An Antibody Fv on a Klebsiella Short-Chain Dehydrogenase: Worked Problems

Our target is a protein from Klebsiella pneumoniae, related to the short-chain alcohol dehydrogenases, a family of enzymes that use NAD(H) or NADP(H) to oxidize or reduce their substrates. The sequence shown may be a single domain of it.

Target sequence: MTGVDILVNNAGIYGPQDFYATDDATWDNYWQTNVMSGVRLSRGLLPAMVSKGWGRVVFISSESARNIPADMIHYGVTKTAQLSLARGLAKYVAGSGVTVNSVLPGPTISDALPKC

The site is a patch of loops and helix ends. One stretch runs from Tyr14 to Asp23, another from Ser62 to Met72, and Tyr75, Gly106 and Pro107 complete it. It mixes prolines and other nonpolar surface with hydroxyl groups and several acids, among them Asp18, Glu63 and Asp71.

The binder is an antibody Fv. H: marks its heavy chain and L: its light chain; a residue with no prefix belongs to the target. Numbers simply count along each chain as shown. The CDRs are the antibody's variable loops, three per chain.

Starting design, heavy chain then light chain: VH: EVQLQESGPSLVKPSQTLSLTCSVTGDSDTNSTSSWIRKFPGNKLEYMGYIVDPTKTYYHPSLKSRISITRDTSKNQYYLQLNSVTTEDTATYYCARRTMEYWGQGTSVTVSS VL: DIVLTQSPATLSVTPGDSVSLSCRASQSVKKYLHWYQQKSHESPRLLIKYTTRSLSGIPSRFSGSGSGTDFTLSINSVETEDFGMYFCQQLNKLPWTFGGGTKLEIK

Predicted starting complex, target first:
């Protein structure tokens, strides 16, 4: 994917399930879908953005990253991981003209697009 | 202690919209699964749907064209709208939290002319 | 949709009897089966979640067992407060479905 200037990581799955009923396969599926999708796209697209000296990467997380629902802990963990991923990548590309940010949509948080 | 209370009309005319409110107190977990369930005459229970994470929903396929579940986190309330009701929608309606761990008392709704 | 068949439809017992209520699924629901009690003029009450896990405050005479398609709620030494309706519910696949119920009544 050449020529991409803006990456919005918004893929994800969700669904209620009790902590004691959530098997390892479900934890892995949530990790692969919600976290690794952003890792793979950022790994693939960030080098070209840095080379150009301009780019915007946004991770769409959730209020659930901070207000974790007790019946969707597996989901909430992945949303918190997205915050950490965005922060780490922001540091990694700092000064290149590329920025990496997170947005936490929720009833108390604006759905506004990230400010660049 | 978590408490749920349904409110709304007890009588609705066919073809109208049924609107119910679930008010929740004592639960700081405002993001947990918020559900609607109904019990028909004859003791048949139907899971109608849920809302999670602020606006993600699931609806029973048989209701998908007529149902809407929404919420207002600032009031700790969530809502059921069921459009175009018929006498077959006569039931006791329950709200529930955390995959039906907490239930409201139920509200009886009759659809009749 | 996954159909849950509960049997018997009515179970007449004397207080002190031990009973088993059956719930059979039309396809595997793994362990994702809940049991509810509903007494007259009350809301359903979750007794057992995920086949075997009792909620806090549920008397120890209630226990759940089974897996896959065949599930049992056991009540050891039925008490007068236990009479009412019992429902199973599967949570393996949406739509989440309930059984038709078993009425536990005094003989």
């Amino acid at each position: 994917m050449t020529g991409v200037d803006i990456l919005v990581n918004n893929a994800g799955i969700y669904g209620p399930q009790d902590f004691y009923a959530t098997d390892d396969a479900t934890w892995d599926n949530y990790w692969q879908t919600n976290v690794m999708s952003g890792v793979r796209l950022s790994r693939g697209l960030l080098p070209a953005m840095v080379s150009k000296g301009w780019g915007r990467v946004v991770f769409i997380s959730s209020e659930s990253a901070r207000n974790i629902p007790a019946d969707m802990i597996h989901y909430g963990v992945t949303k918190t991981a997205q915050l950490s991923l965005a922060r780490g990548l922001a540091k990694y590309v700092a000064g290149s003209g590329v920025t990496v940010n997170s947005v936490l949509p929720g009833p108390t948080i604006s759905d506004a697009l990230p400010k660049c | 202690e978590v408490q749920l209370q349904e409110s709304g009309p007890s009588l609705v005319k066919p073809s109208q919209t049924l609107s119910l409110t679930c008010s929740v107190t004592g639960d700081s977990d405002t993001n947990s699964t918020s559900s609607w369930i109904r019990k028909f005459p004859g003791n048949k229970l139907e899971y109608m749907g849920y809302i999670v994470d602020p606006t993600k929903t699931y609806y029973h396929p048989s209701l998908k064209s007529r149902i809407s579940i929404t919420r207002d986190t600032s009031k700790n309330q969530y809502y059921l709208q069921l459009n175009s009701v018929t006498t077959e929608d006569t039931a006791t309606y329950y709200c529930a939290r955390r995959t039906m761990e907490y239930w409201g008392q139920g509200t009886s709704v009759t659809v009749s002319s | 949709d996954i159909v849950l068949t509960q049997s018997p439809a009515t179970l007449s017992v004397t207080p002190g009897d031990s009973v088993s209520l059956s719930c059979r699924a039309s396809q595997s629901v793994k362990k994702y089966l809940h049991w509810y009690q509903q007494k007259s003029h009350e809301s359903p009450r979750l007794l057992i979640k995920y086949t075997t896990r009792s909620l806090s405050g549920i008397p120890s005479r209630f226990s759940g067992s089974g897996s896959g398609t065949d599930f049992t709620l056991s009540i050891n030494s039925v008490e007068t407060e236990d009479f009412g309706m019992y429902f199973c519910q599967q949570l393996n696949k949406l739509p989440w479905t309930f059984g038709g119920g078993t009425k536990l009544e005094i003989k």

Structures and outcomes alike are computed: whether a change strengthens, weakens or preserves binding is a model's judgement, not a measurement. Each mutant is compared with the baseline, the best design so far, which at first is the starting design.

(1) Problem: What happens to binding in the mutant with phenylalanine in place of H:Asn31, in CDR-H1, and phenylalanine in place of H:Tyr50, in CDR-H2? Solution: It likely stays put, and the baseline is kept. H:Asn31 hydrogen-bonds to Ser64 and to the backbone of Asn67, and it touches Pro69. Phenylalanine gives up those bonds and leans on Glu63 and Asn67 instead. H:Tyr50 rests on Tyr14 and Pro16; its replacement keeps only Pro16. Perhaps the new aromatic contact at 31 makes up for the lost polar ones.

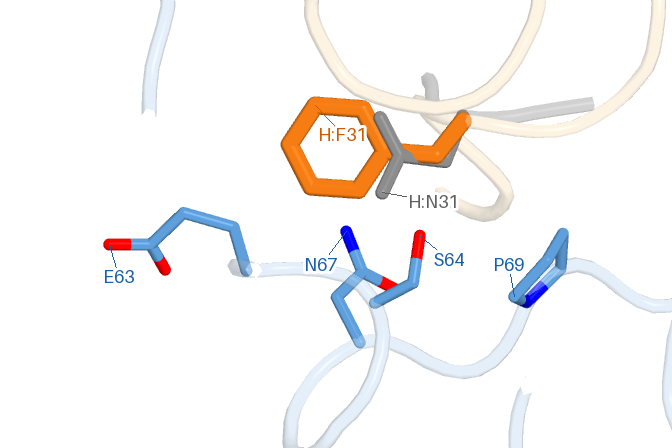
Phenylalanine in place of H:Asn31, with the old side chain in gray, the new one in orange, and target residues Glu63, Ser64, Asn67 and Pro69 in blue. The close-ups each come from a single predicted structure, whose polar contacts are dashed; some don't hold up in repeat predictions, and the text doesn't count them.

(2) Problem: Before I put isoleucine in place of H:Asn31 and lysine in place of L:Tyr32, in CDR-L1, on the order sheet, tell me: does the pair hurt binding to the target? Solution: No, it's predicted to be essentially neutral, so the baseline stands. Isoleucine loses the hydrogen bonds of H:Asn31 but lies against Asn67 and Pro69. L:Tyr32 packs on Ala21 and bonds to its backbone, while lysine only grazes Gln17 and Ala21. Nonpolar contact with Pro69 may offset some of the loss.

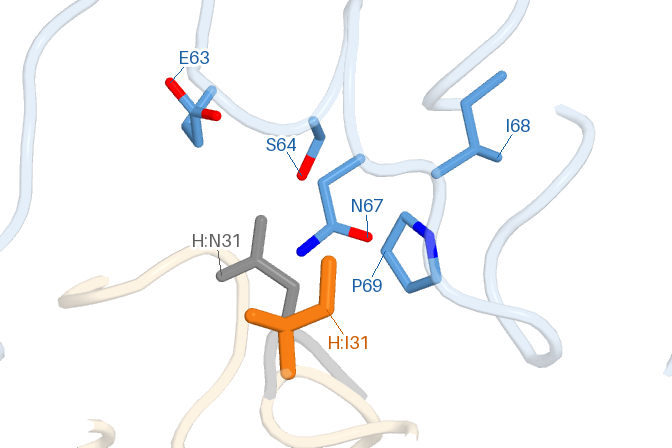
Isoleucine in place of H:Asn31, near target residues Ser64, Asn67, Ile68 and Pro69.

(3) Problem: What's the verdict on leucine in place of H:Tyr50 together with glycine in place of H:Asp53, both in CDR-H2? Solution: Unfavourable, with weaker predicted binding; the baseline is unchanged. H:Tyr50 covers Tyr14 and Pro16, and H:Asp53 hydrogen-bonds to Ser62, Ser64 and Tyr75. The model doesn't settle on a placement for either new residue, so there are no new contacts to read. Still, glycine has no side chain with which to replace the aspartate's bonds, which probably matters.

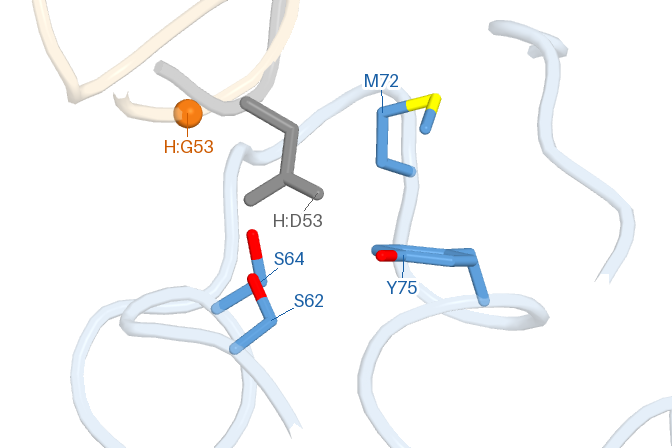
Glycine in place of H:Asp53, near target residues Ser62, Ser64, Met72 and Tyr75.

(4) Problem: Had the designers chosen valine in place of H:Tyr50 and methionine in place of L:Trp96, in CDR-L3, would the binder have held onto the target more firmly? Solution: No, far less firmly, by the model's estimate, and the baseline remains. Both original residues are aromatic and both pack on Pro16, with H:Tyr50 also reaching Tyr14. The replacements have no reliable modelled position. The likely cost is the loss of two aromatic surfaces over one proline, though the pair can't be split.

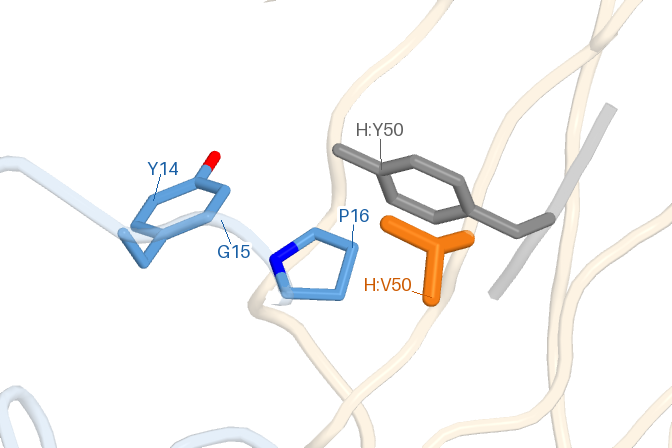
Valine in place of H:Tyr50, near target residues Tyr14, Gly15 and Pro16.

(5) Problem: What happens to binding in the mutant with glutamate in place of H:Ser32 and leucine in place of H:Thr33, neighbours in CDR-H1? Solution: It's expected to hold about level, and the baseline carries on. H:Ser32 makes only slight contact with Pro69 and Asp71; glutamate bonds to the backbone of Ala70 but brings its negative charge near that of Asp71. H:Thr33 packs on Pro16 and bonds to Asp71 through both backbone and side chain. Leucine keeps the proline and loses both bonds. The new bond at 32 may compensate.

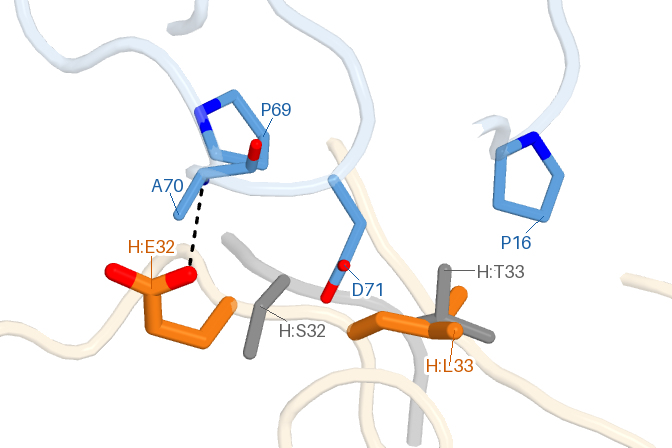
Glutamate in place of H:Ser32 and leucine in place of H:Thr33, near target residues Pro16, Pro69, Ala70 and Asp71.

(6) Problem: Before I put leucine in place of H:Thr99, in CDR-H3, and phenylalanine in place of L:Tyr32 on the order sheet, tell me: do they hurt binding? Solution: No, the pair is predicted to help, and this mutant becomes the baseline. H:Thr99 hardly meets Pro16 and Asp71, whereas leucine packs on both and on Gln17. Phenylalanine gives up the bond to Ala21's backbone but packs on Ala21 and Gln17. The larger nonpolar side chain at 99 plausibly contributes, though nothing here isolates it.

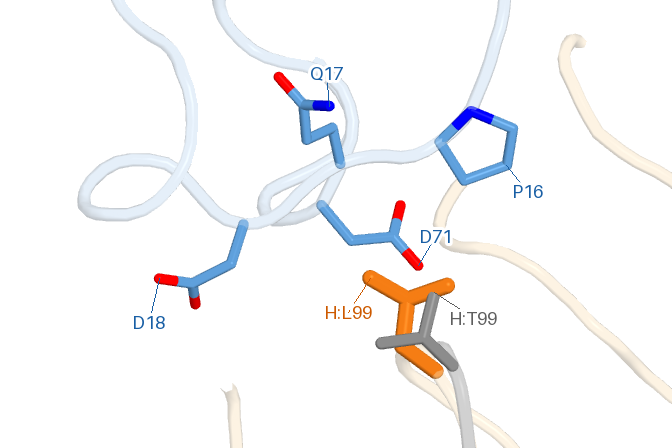
Leucine in place of H:Thr99, near target residues Pro16, Gln17, Asp18 and Asp71.

(7) Problem: What's the verdict on three changes together: serine in place of H:Thr33, methionine in place of H:Pro54, in CDR-H2, and glutamate in place of L:Leu94, in CDR-L3? Solution: Favourable: binding is predicted to improve, and the trio joins the baseline. Serine keeps the contact with Pro16 and both bonds to Asp71. H:Pro54 packs on Gly106 and Pro107; methionine holds Pro107 alone. Position L:94 has no steady contact before or after. These contacts don't explain the gain, and no single change can claim it.

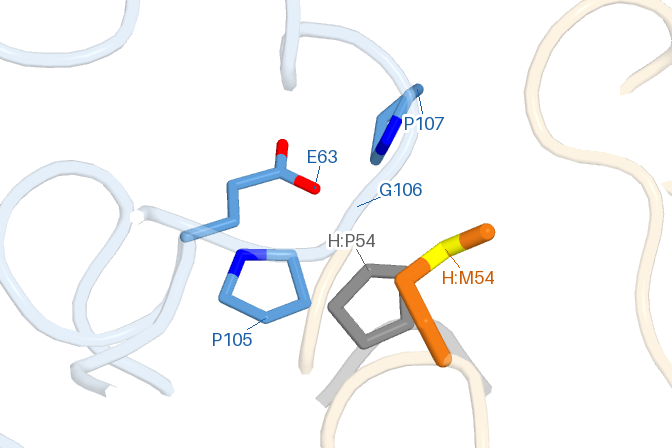
Methionine in place of H:Pro54, near target residues Glu63, Pro105, Gly106 and Pro107.

(8) Problem: Had the designers chosen lysine in place of H:Ser32 and asparagine in place of H:Met54, would the binder have gripped more firmly? Solution: No, less firmly, the prediction says, and the baseline stays. Lysine makes only slight contact with Asp71, despite the opposite charge, and asparagine still packs on Pro107. The losses are nearby in CDR-H1: H:Asp29 lets go of Ala70, and H:Thr30 drops its hydrogen bond to Asn67. Those lost polar contacts may be the cost, but which change causes them is unclear.

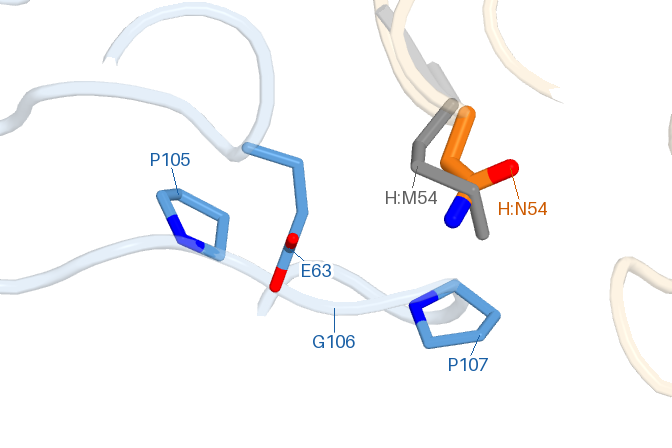
Asparagine in place of H:Met54, near target residues Glu63, Pro105, Gly106 and Pro107.

(9) Problem: What happens to binding in the mutant with asparagine in place of H:Asp53, leucine in place of H:Met54 and valine in place of H:Leu99? Solution: It likely drops a long way, and the baseline holds. Asparagine keeps the bonds to Ser62 and Ser64 but loses Tyr75. Leucine swaps Pro107 for Gly106. Valine still meets Pro16 and Asp71, yet loses Gln17 and the backbone's bond to Asp71. One plausible factor is that asparagine lacks aspartate's negative charge; the three changes remain entangled.

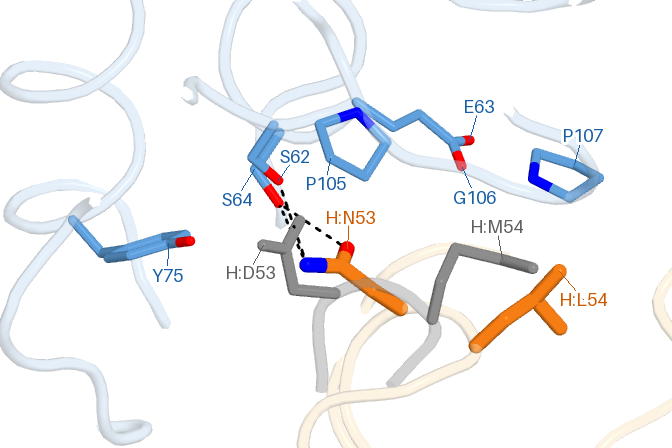
Asparagine in place of H:Asp53 and leucine in place of H:Met54, near target residues Ser62, Ser64, Tyr75, Gly106 and Pro107.

(10) Problem: Before I put glutamate in place of H:Asp53 and glutamine in place of L:Arg53, in CDR-L2, on the order sheet, tell me: is binding hurt? Solution: Yes, predicted binding suffers, and the baseline is retained. Glutamate, with the same charge and a longer side chain, repeats every contact of H:Asp53: bonds to Ser62, Ser64 and Tyr75, plus packing on Tyr20's fellow tyrosine, Tyr75. L:Arg53 packs on Tyr20, and glutamine scarcely reaches it. That lost contact may contribute, but the contacts at H:53 give no reason for the decline.

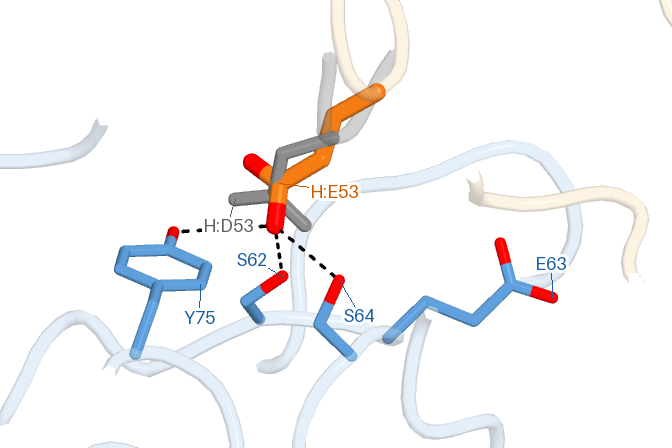
Glutamate in place of H:Asp53, near target residues Ser62, Glu63, Ser64 and Tyr75.

(11) Problem: What's the verdict on isoleucine in place of H:Asn31 and lysine in place of L:Phe32? Solution: Neutral. Binding is expected to be unchanged, and so is the baseline. Isoleucine again trades the bonds to Ser64 and Asn67 for nonpolar packing, this time on Asn67, Ile68 and Pro69. L:Phe32 packs on Ala21; lysine leaves it and hydrogen-bonds to Gln17. Each position swaps one kind of contact for another, which fits a level result.

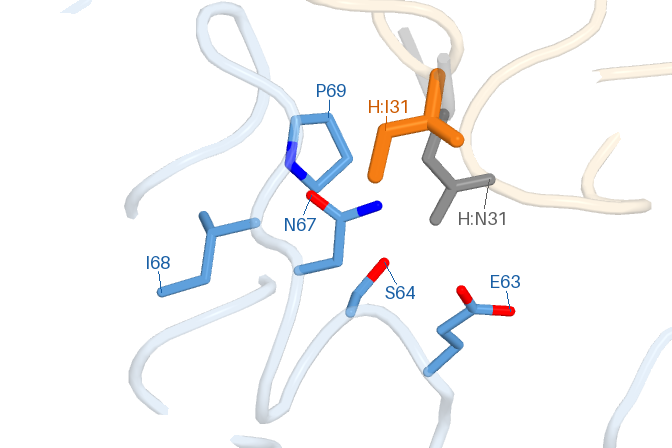
Isoleucine in place of H:Asn31 in the updated design, near target residues Glu63, Ser64, Asn67, Ile68 and Pro69.

(12) Problem: Had the designers chosen tyrosine in place of H:Asn31, leucine in place of H:Ser32 and threonine in place of H:Leu99, would the hold have been firmer? Solution: No, about as firm as before, by prediction, and the baseline doesn't move. Tyrosine packs on Glu63, Asn67, Pro69 and Pro107, and leucine on Ala70 and Asp71. Threonine, however, gives up most of what H:Leu99 does against Pro16, Gln17 and Asp71. The added bulk in CDR-H1 may pay for the loss in CDR-H3.

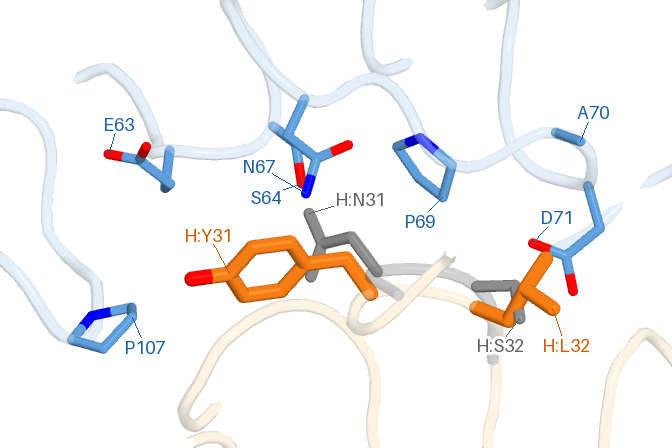
Tyrosine in place of H:Asn31 and leucine in place of H:Ser32, near target residues Asn67, Pro69, Ala70, Asp71 and Pro107.

(13) Problem: What happens to binding in the mutant with glutamate in place of H:Asp29, in CDR-H1, and leucine in place of H:Asp53? Solution: It likely falls sharply, and the baseline survives. Glutamate keeps both the bond to Ala70's backbone and the packing on Ala70. Leucine packs on Tyr14, Met72 and Tyr75 but makes none of the aspartate's bonds to Ser62, Ser64 and Tyr75. A nonpolar side chain can't hydrogen-bond to those hydroxyls, a probable part of the cost.

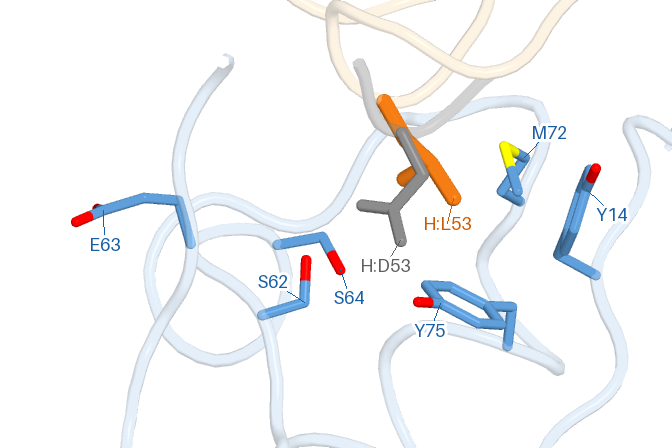
Leucine in place of H:Asp53, near target residues Tyr14, Ser62, Ser64, Met72 and Tyr75.

(14) Problem: Before I put alanine in place of L:Phe32 and histidine in place of L:Tyr50, in CDR-L2, on the order sheet, tell me: does binding suffer? Solution: No, the model expects it to improve, and this mutant becomes the baseline. Alanine has no steady contact, so the packing on Ala21 from L:32 is gone. L:Tyr50 bonds to Asp18's backbone and packs on Asp18 and Ala21; histidine bonds to Tyr20's backbone and packs on Tyr20 and Ala21. Being both polar and aromatic, histidine suits that mixed role, but the pair shares the credit.

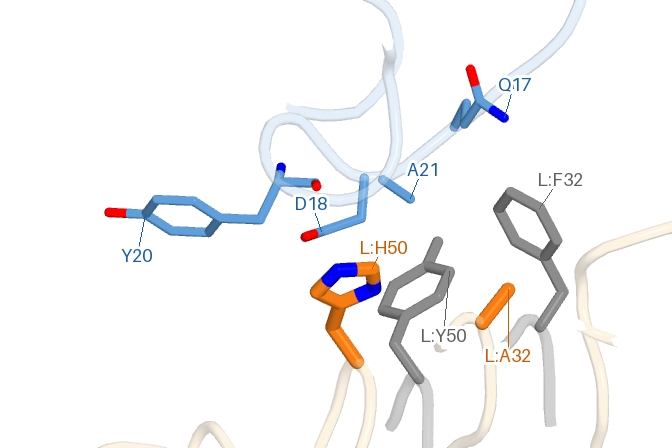
Alanine in place of L:Phe32 and histidine in place of L:Tyr50, near target residues Gln17, Asp18, Tyr20 and Ala21.

(15) Problem: What's the verdict on lysine in place of H:Arg98, in CDR-H3, and lysine in place of L:Ala32? Solution: Neutral, with predicted binding about level and the baseline kept. H:Arg98 packs on Ala70 and Asp71, while lysine only brushes Asp71. At L:32, lysine gains packing on Ala21 where alanine has nothing. That gain may balance the weaker contact at H:98.

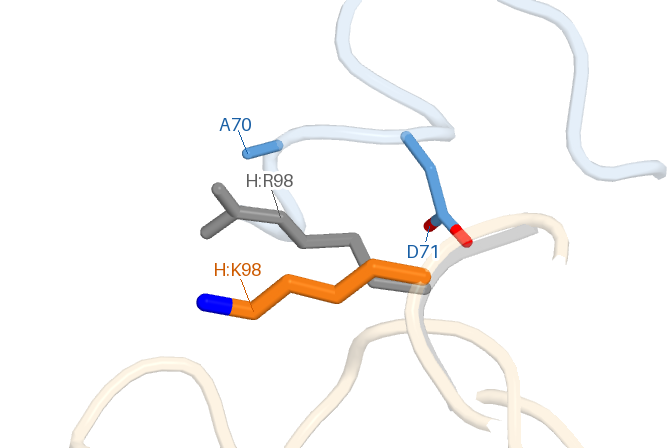
Lysine in place of H:Arg98, near target residues Ala70 and Asp71.

(16) Problem: Had the designers chosen isoleucine in place of H:Asp27 and leucine in place of H:Ser33, both in CDR-H1, would the binder have held on more firmly? Solution: No, far less firmly, according to the prediction, and the baseline stands. Position 27 has no steady contact either way. Leucine keeps Pro16 and the backbone's bond to Asp71 but loses the side chain's own bond. That loss may matter, yet leucine at 33 came out level earlier beside glutamate at 32, so it can't be the whole story.

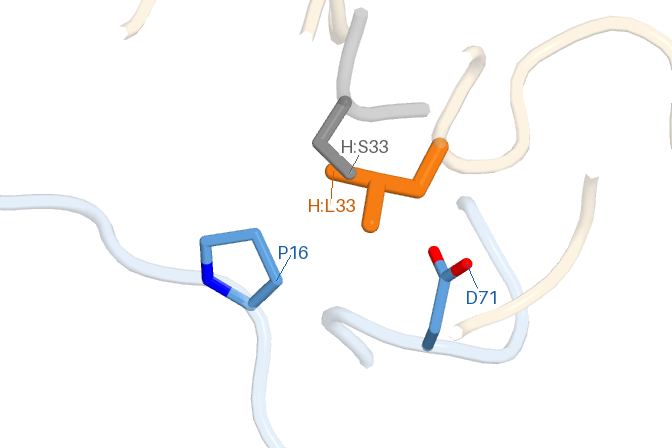
Leucine in place of H:Ser33, near target residues Pro16 and Asp71.

(17) Problem: What happens to binding in the mutant with glutamate in place of H:Asp29 and histidine in place of H:Thr57, in CDR-H2? Solution: It likely goes down, and the baseline is kept. H:Asp29 bonds to Ala70's backbone and packs on Ala70; here glutamate finds no steady contact, although it kept both in an earlier mutant. The backbone at 57 bonds to Tyr14 before and after. The lost polar contact at 29 is a plausible cost, not a proven one.

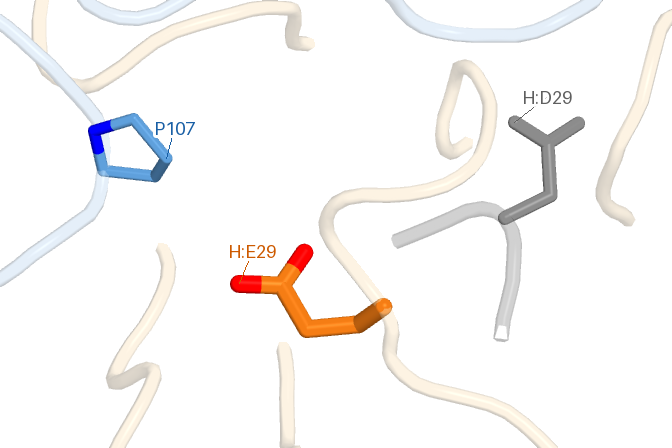
Glutamate in place of H:Asp29, with the old binder laid onto the new pose, near target residue Pro107.

The best design overall is the mutant from problem 14. It carries serine at H:33, methionine at H:54, leucine at H:99, alanine at L:32, histidine at L:50 and glutamate at L:94. It is predicted to bind far better than the starting design, with moderate confidence in its modelled interface.

Final design, heavy chain then light chain: VH: EVQLQESGPSLVKPSQTLSLTCSVTGDSDTNSSSSWIRKFPGNKLEYMGYIVDMTKTYYHPSLKSRISITRDTSKNQYYLQLNSVTTEDTATYYCARRLMEYWGQGTSVTVSS VL: DIVLTQSPATLSVTPGDSVSLSCRASQSVKKALHWYQQKSHESPRLLIKHTTRSLSGIPSRFSGSGSGTDFTLSINSVETEDFGMYFCQQLNKEPWTFGGGTKLEIK

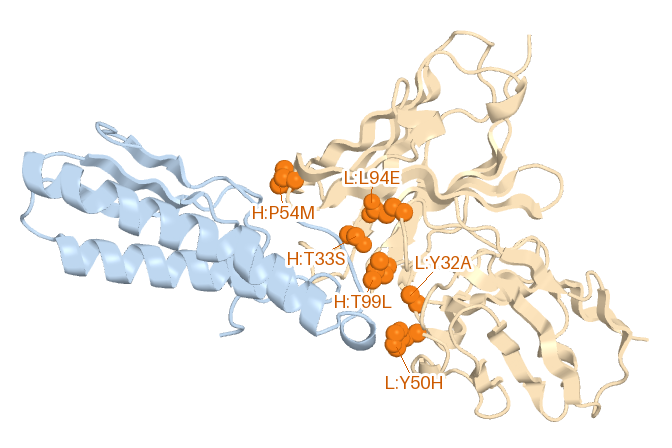
The whole final complex, target in pale blue and binder in pale orange, with the side chains that differ from the start shown as orange spheres.

So what does this target want from a binder? The predictions favor aspartate at H:53, facing Ser62, Ser64 and Tyr75: glycine, asparagine, glutamate and leucine all appear in weaker mutants, though always beside other changes. They favor an aromatic residue at H:50 against Pro16, since phenylalanine is tolerated while leucine and valine sit in losing pairs. L:Trp96 covers the same proline, but it is tested only once, in company.

At H:33, a small hydroxyl residue keeps both Pro16 and Asp71; leucine there gives mixed results. At H:99, leucine is a good nonpolar partner for Pro16, although threonine is tolerated when CDR-H1 gains bulk. Aspartate at H:29 looks safer than glutamate, which appears in two weaker mutants. Histidine at L:50 suits the stretch around Tyr20, with its credit shared.

Other positions are forgiving. H:31 accepts phenylalanine, isoleucine or tyrosine without predicted loss, and L:32 accepts quite different side chains. What to avoid, on this evidence, is stripping the acid from H:53 or the aromatic ring from H:50, and assuming that a positive charge near Asp71 must help: lysine at H:32 belongs to a weaker mutant.